User: The target is the nitrite reductase small subunit NirD from Oceanospirillum.

Target sequence: MIEVHNSALWQTLCKTGDLVANSGVAALLPSPCGTNAIQVALFWLPAMNRVYAVENYDPLSDTFLNARGLIGDRHGEPFLATPLYKHHYRLSDGVCLEDSKISLKTWAAKIEHGEVRLKV

Starting minibinder: MKYKTKNESGYPKRVIKIRKVKDPEYGVTTYVFRFEVTLDNGTTVIIDVPVIVPDEDEGDEVVVVDPPGPIIPPPPQ

Structure prediction before any mutation:
């Protein structure tokens, strides 16, 4: 087996000023090849000092609408309510609350020096 | 249905699909407009825009205001 040293990389997606409080925005995560950008839905919860990053694609509806969803909270656990069929995804790990076999891709995200950065 | 679009981002866009989802509980129909958007580097992305139409307004022309597409990060340097 070839040993490959991989380190986590933090990639800037946008500035903090691009975020909308208590709401989602979509941003592109470029691929290394430059041809397969991924859409990321960023949810900023300033009262929790948190930003969540999930894929913008909703597999249950075959739409790129997650960034337009609504944020809910159940006992301190934020979730996404999707716009078309109202599925609910936990923002911390992307798990669909209606069907735990389905989940969104998620990324660790942080705000640092006025930038929103994802751990890729 | 009758619609027109406003292109606020300035990127070339075209509607490639319209999906109709009825919600009889709330008396609305949601139309999902699927745009194909061409970015500066020639990459295409899919943007979905939902438009909620009350059933009493069915048949009226719908203006689809295309919000800005996904944020494109600045180039590294």
């Amino acid at each position: 087996m070839i040993e490959v040293h991989n380190s986590a990389l933090w990639q800037t997606l946008c500035k903090t000023g691009d975020l909308v409080a208590n709401s989602g925005v979509a941003a592109l995560l470029p691929s290394p090849c430059g041809t397969n950008a991924i859409q990321v839905a960023l949810f900023w919860l300033p009262a929790m000092n948190r930003v969540y990053a999930v894929e913008n694609y909703d597999p249950l509806s075959d739409t790129f609408l997650n960034a337009r969803g609504l944020i809910g909270d159940r006992h301190g656990e934020p979730f996404l309510a999707t716009p078309l069929y109202k599925h609910h995804y936990r923002l911390s790990d992307g798990v669909c609350l209606e069907d735990s076999k389905i989940s969104l891709k998620t990324w660790a995200a942080k705000i640092e020096h006025g930038e929103v950065r994802l751990k890729v | 249905m009758k619609y027109k679009t406003k292109n606020e981002s300035g990127y070339p866009k075209r509607v490639i699909k319209i999906r109709k989802v009825k919600d009889p509980e709330y008396g609305v129909t949601t139309y999902v407009f699927r745009f194909e958007v061409t970015l500066d580097n020639g990459t295409t992305v899919i943007i979905d825009v939902p438009v909620i139409v009350p059933d009493e307004d069915e048949g009226d022309e719908v203006v689809v205001v295309d919000p800005p597409g996904p944020i494109i990060p600045p180039p590294p340097q």

Model: Every structure and effect on binding discussed here is a prediction, and nothing has been measured.

User: What does D40P/V49E/I52E do to the binder? V49, on strand 4, grazes target R68, while loop residue D40 and strand residue I52 make no lasting contact.

Model: This mutant is expected to enhance affinity, and it becomes the template. E49 forms a salt bridge with target R68, while P40 and E52 stay off the target. The new charge pair is the likeliest explanation, though the changes are not separated.

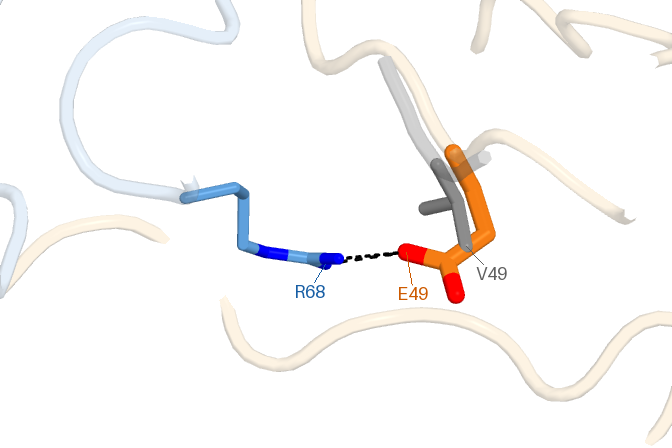
V49E beside target R68, with the old side chain gray, the new one orange and the target blue. Only one of the repeated predictions is pictured each time, with dashes for its possible hydrogen bonds; the text follows the consensus of the predictions, so the two can differ.

User: How about V32W/P70V? V32, on strand 3, rests against target L84, and loop residue P70 lies on target A26, A27 and L28.

Model: The pair is predicted to be very damaging. W32 reaches target L65 as well as L84, and V70 keeps the proline's partners, but binder D48 loses target T63. The bulky tryptophan may crowd its neighbors, or the loop may miss proline's rigidity.

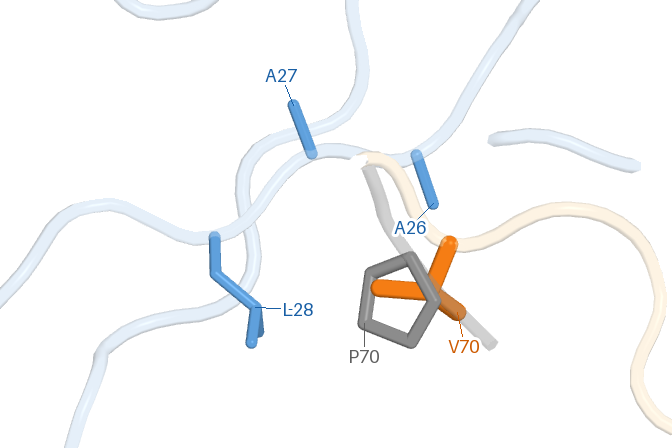
P70V with target A26, A27 and L28.

User: And E52I/D60V/G69N? Binder E52 and loop residues D60 and G69 have no regular partner on the target.

Model: These changes are predicted to be harmless but no help, so the template stays. The new residues also remain out of contact. Restoring I52 without apparent cost suggests that I52E contributed little earlier.

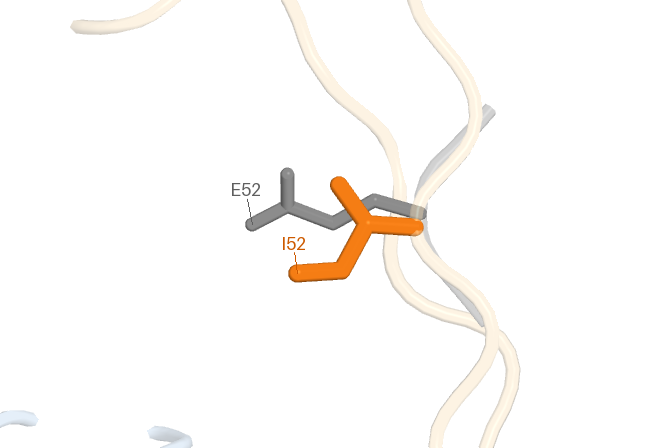
E52I, with no target residue close enough to draw.

User: What happens with E49K/I71T/P73K? E49 pairs with target R68. In the binder's loop, I71 touches target C14, D18, V25 and A27 and makes backbone hydrogen bonds to A26 and L28, while P73 meets target L13, L28 and P30.

Model: By the model, this mutant is less likely to bind. K49 puts a positive charge beside target R68, and T71 only brushes target A26, without the backbone bonds. K73 gains a salt bridge to target D18, which apparently cannot offset the repulsion and the loosened loop.

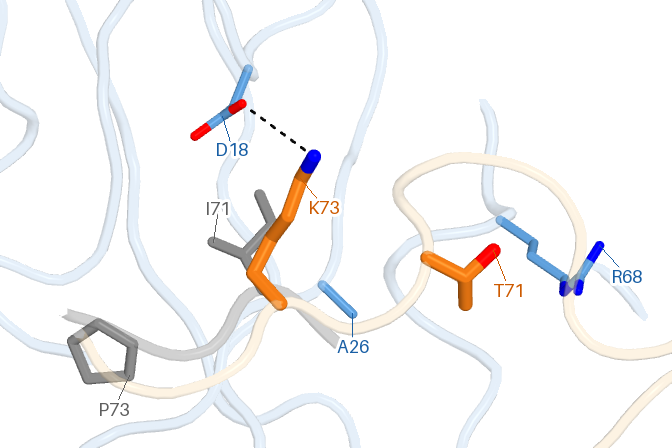
I71T and P73K with target D18, A26 and R68, the old binder overlaid on the new pose.

User: Consider R34I/T43V/D48F. R34, on strand 3, hydrogen-bonds to the backbone of target D62. On strand 4, T43 grazes target A37, and D48 lies against target T63 and L65 while bonding to the F64 backbone.

Model: A large reduction in affinity is expected. No reliable bound arrangement emerges, so the new contacts are unknown. Neither isoleucine nor phenylalanine has a side chain that can make those hydrogen bonds, a plausible cause.

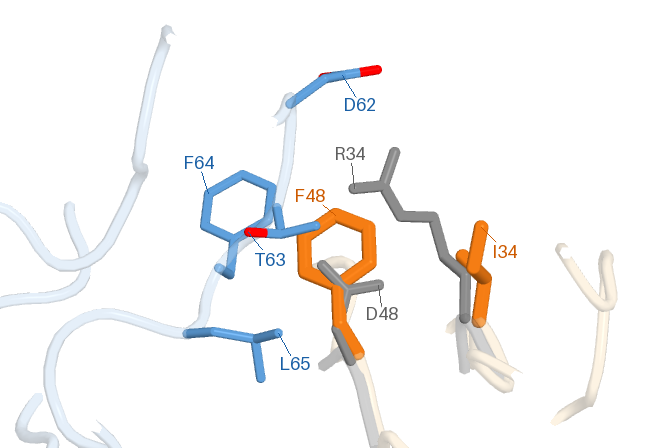
D48F and R34I overlaid on the earlier design's pose, near target D62, T63, F64 and L65.

User: What about V32W/P70L? Again, V32 touches target L84, and P70 covers target A26, A27 and L28.

Model: This is predicted to be very harmful. W32 spreads over target T63, L65 and L84, but L70 loses target L28 and binder P73 loses target L13. Both tryptophan mutants also remove P70, so either position could be responsible.

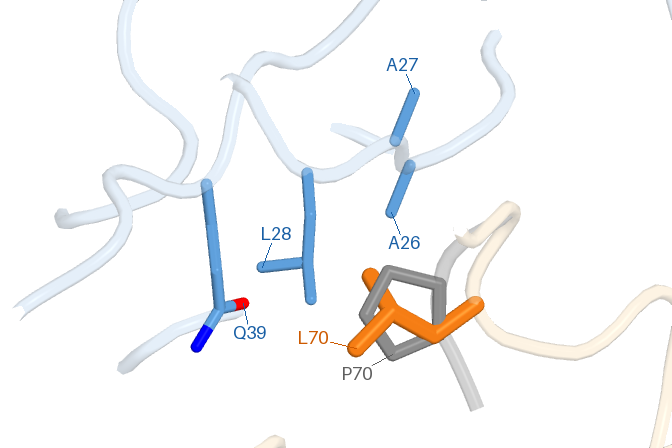
P70L with target A26, A27, L28 and Q39.

User: How does I46M/D48N/I72Y fare? I46, on strand 4, has a backbone hydrogen bond to target Q39 and touches target F64. D48 holds target T63 through L65, and loop residue I72 skims target L13 and L28.

Model: The model makes it far less likely to bind, and the binder shifts. M46 now bonds to the backbone of target D73, N48 to that of target I71, and Y72 leans on target Y85. The binder's loop loses contacts with target C14, L13 and L28, suggesting that the original placement has lost its anchors.

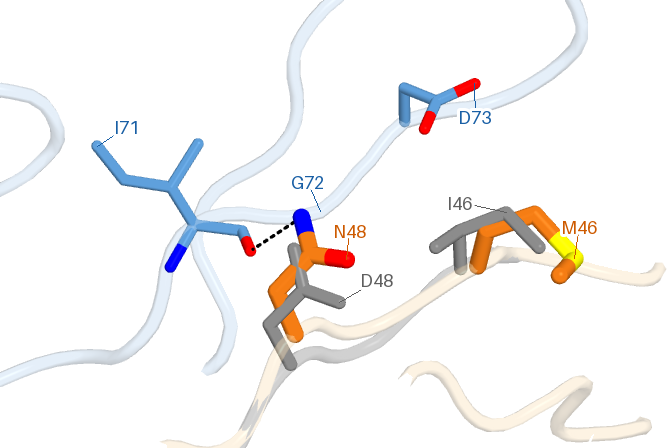
D48N and I46M with target I71, G72 and D73, the old binder overlaid on the new pose.

User: And R19L/D48Y/P74V? R19, on strand 2, hydrogen-bonds to the backbone of target S61. D48 sits against target T63 through L65, and loop residue P74 touches target T12.

Model: Affinity is expected to fall sharply, and the prediction settles on no dependable complex. An aromatic ring may suit the site of D48 poorly, and leucine cannot make the R19 hydrogen bond, but their shares are unknown.

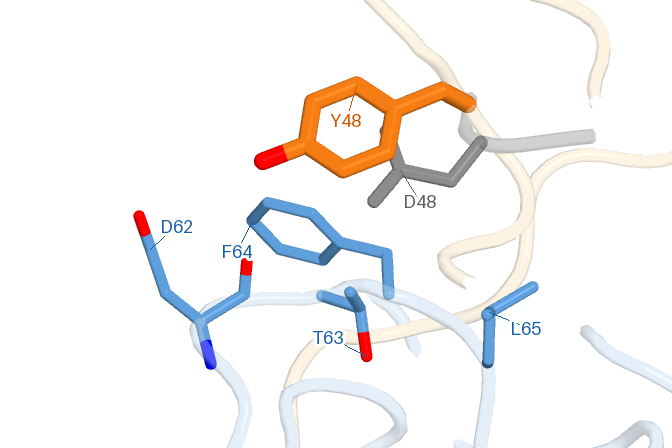
D48Y overlaid on the earlier design's pose, near target D62, T63, F64 and L65.

User: What of K17E/D60G? Neither K17, on strand 2, nor D60 keeps up a contact with the target.

Model: Both are predicted to be tolerated, without a gain, and the template is unchanged. E17 and G60 also stay clear, which probably explains why even a charge reversal matters so little.

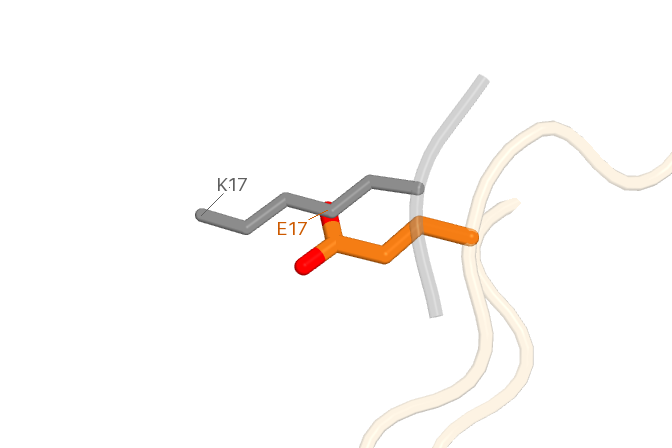
K17E, with no target residue near enough to show.

User: What does R34Q/P73R do? R34 bonds to the backbone of target D62, and P73 nestles against target L13, L28 and P30.

Model: It is expected to reduce affinity. Q34 loses hold of the target, and R73 merely brushes target L13 and L28. Binder I72 gains target C14 and D18, but P70 leaves target A26 through L28, so the loop seems to settle less well.

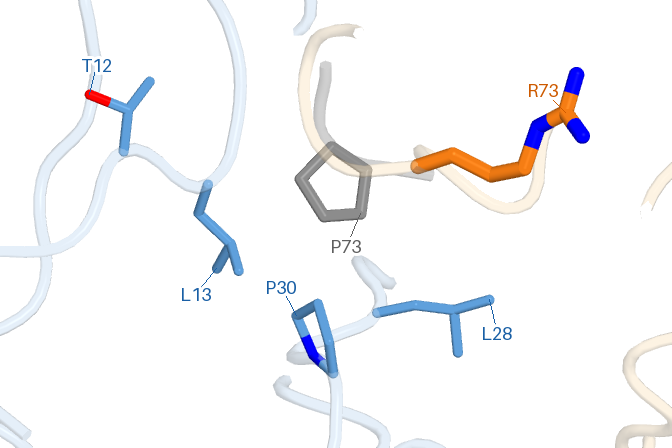
P73R with target T12, L13, L28 and P30.

User: How about I47M/G69D? Neither I47, on strand 4, nor G69 steadily touches the target.

Model: This pair is predicted to be advantageous and is carried forward in the new template. M47 lightly touches target A26 and Q39, and D69 has no lasting partner. Binder P70 loses target A27 and binder I71 loses target D18, so the contacts do not really explain the gain.

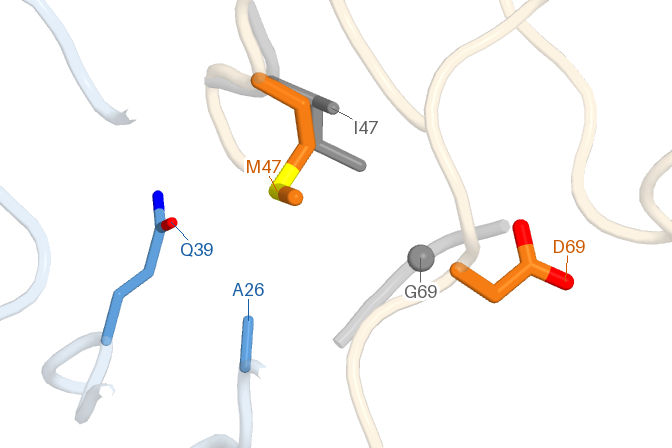
I47M and G69D with target A26 and Q39.

User: And R34T/D48F? In this template, R34 touches target F64 besides bonding to D62. D48 still meets target T63 and L65 and bonds to the F64 backbone.

Model: The changes are predicted to be harmful. T34 loses the target, while F48 lies across target T63, F64 and L65 without the hydrogen bond. Binder I46 also loses target F64. Nonpolar contact seems a poor substitute for the polar bonds here.

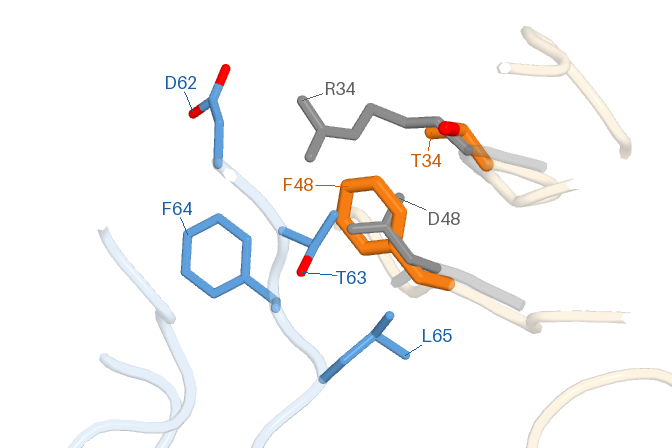
D48F and R34T with target D62, T63, F64 and L65.

User: What happens with D48A/E49Y? D48 grips target T63 through L65, and E49 has its salt bridge to target R68.

Model: Binding becomes less likely, by the model. A48 bonds to target F64 backbone to backbone but loses T63 and L65, and Y49 rests on target R68 without pairing charges. Binder R34 and I46 lose target F64 too. Removing both acids probably loosens this stretch.

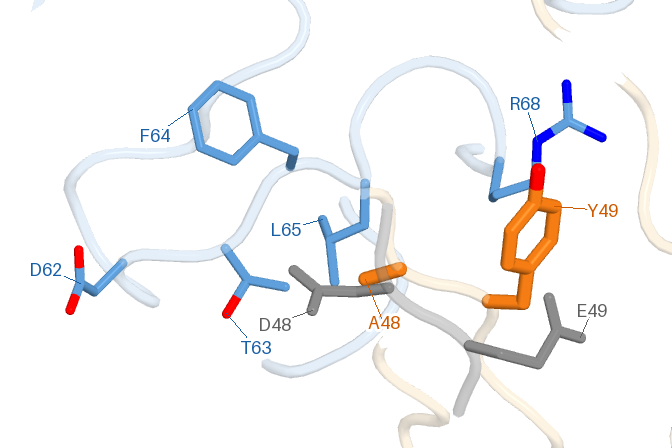
D48A and E49Y with target D62, T63, F64, L65 and R68.

User: Consider R19I/V32L/I46T. R19 bonds to the backbone of target S61, V32 touches target L84, and I46 meets target Q39 and F64.

Model: Lower affinity is expected. I19 makes no steady contact, L32 trades target L84 for T63 and L65, and T46 keeps both partners. Binder V45 also loses target L28. The larger residue at 32 may be unsettling the fit, though it is not isolated.

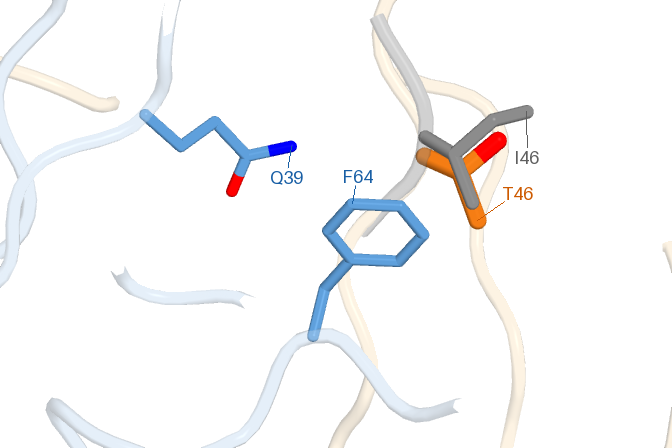
I46T with target Q39 and F64.

User: What about R34K/D48E/I71K? R34 contacts target D62 and F64, and D48 holds target T63 through L65. Binder I71 covers target C14, V25 and A27, with backbone bonds to A26 and L28.

Model: The mutant is predicted to be tolerated, about level with the template, which stays. K34 loses its contacts, but E48 reproduces those of the aspartate. K71 keeps the isoleucine's contacts and adds target D18, probably because lysine's long carbon chain can stand in for a hydrophobic residue. The R34 hydrogen bond appears dispensable here.

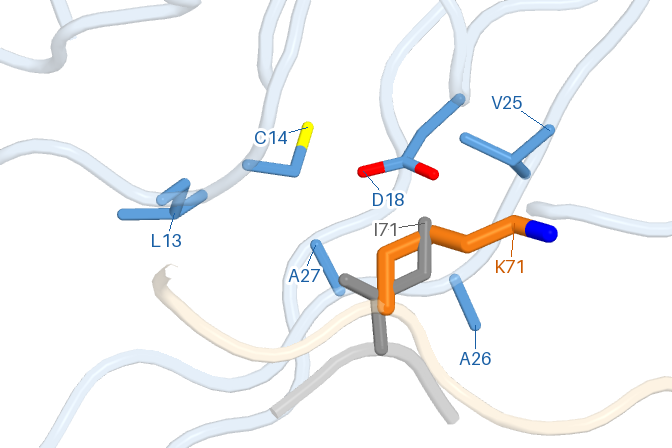
I71K with target L13, C14, D18, V25, A26 and A27.

User: And P68Q/I71N/P73Y? Binder loop residue P68 touches target R68, binder I71 lies along target C14 and V25 through L28, and P73 meets target L13, L28 and P30.

Model: These changes are predicted to be damaging. Q68 has no steady partner, N71 has only a backbone bond to target A27, and Y73 just grazes target L28. Like threonine, asparagine may offer too little nonpolar surface at 71, and losing two prolines could slacken the loop.

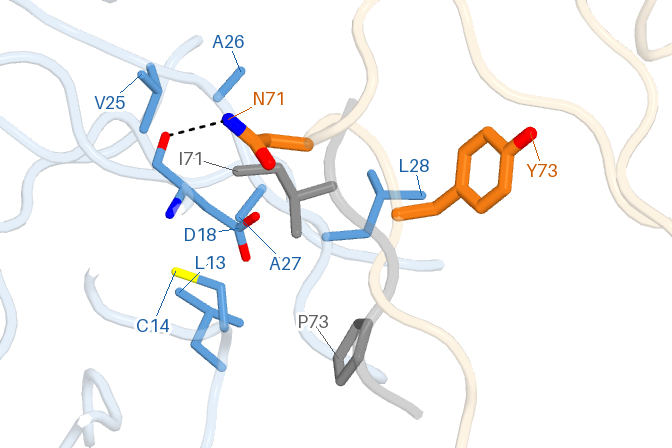
I71N and P73Y with target L13, C14, D18, V25, A26, A27 and L28.

User: How does R19H/E49M/P73N fare? R19 bonds to target S61, E49 pairs with target R68, and P73 sits on target L13, L28 and P30.

Model: Affinity is expected to stay about the same, so the template is kept. H19 loses contact, but M49 lies against target R68, and N73 touches target L13 and hydrogen-bonds to the T12 backbone. These contacts may compensate, and neither the R19 bond nor the salt bridge looks essential.

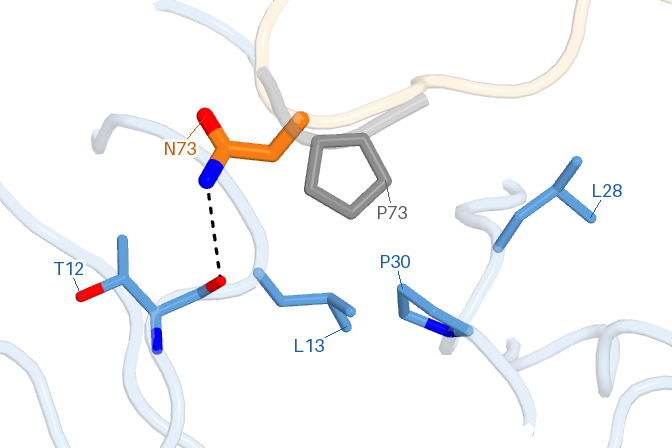
P73N with target T12, L13, L28 and P30.

User: What does E49D/P73N do? The residues replaced are again E49, paired with target R68, and P73, against target L13, L28 and P30.

Model: This mutant is expected to reduce affinity. D49 keeps the salt bridge, but N73 now only skims target L28. Binder I72 takes over target C14 and V25 from binder I71, and P70 loses target L28. The shorter acid may pull the binder out of place, or N73 may anchor the loop unreliably.

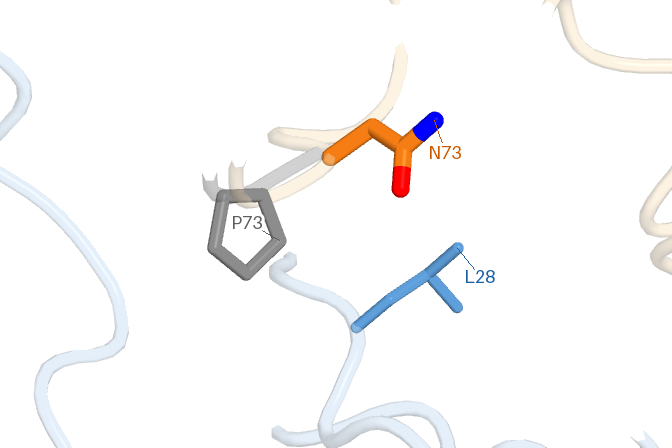
P73N with target L28, the old binder overlaid on the new pose.

User: Which design is best overall, and what does this target want?

Model: The best carries D40P/I47M/V49E/I52E/G69D and is predicted to be far more likely to bind than the start, with a confidently modelled interface.

Final minibinder: MKYKTKNESGYPKRVIKIRKVKDPEYGVTTYVFRFEVTLPNGTTVIMDEPVEVPDEDEGDEVVVVDPPDPIIPPPPQ

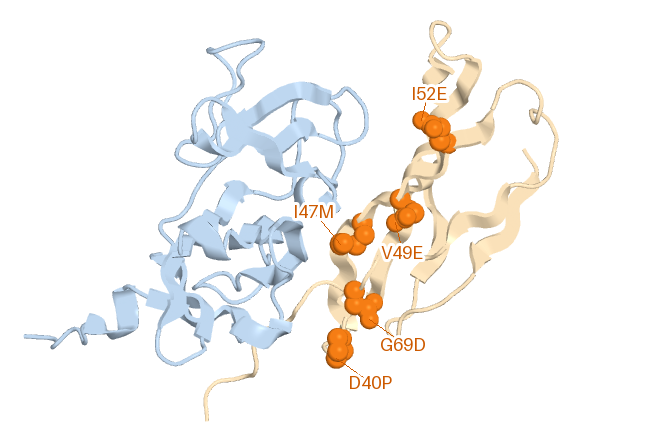
The whole final complex, with the target pale blue, the binder pale orange and side chains that differ from the start as orange spheres.

The predictions favor a binder that holds two regions, although combined changes leave each position's role an inference. Along strand 4, they favor aspartate or glutamate at 48, bonding to the target F64 backbone between T63 and L65. Beside it, I46 holds target Q39 and F64, and E49 pairs with target R68, though methionine can serve at 49. Nearby, V21, T30 and V32 cover target L84, while R19 and R34 add hydrogen bonds that can sometimes be spared.

In the binder's loop, the predictions favor P70 and P73 on the nonpolar surface around target L13, A26, L28 and P30. Position 71 suits a side chain with ample carbon, isoleucine or lysine, that covers target C14, V25 and A27 and preserves the backbone bonds.

They disfavor mutants that remove the acid at 48, enlarge V32, replace P70, put a positive charge at 49, or place a short polar residue at 71 or a large one at 73.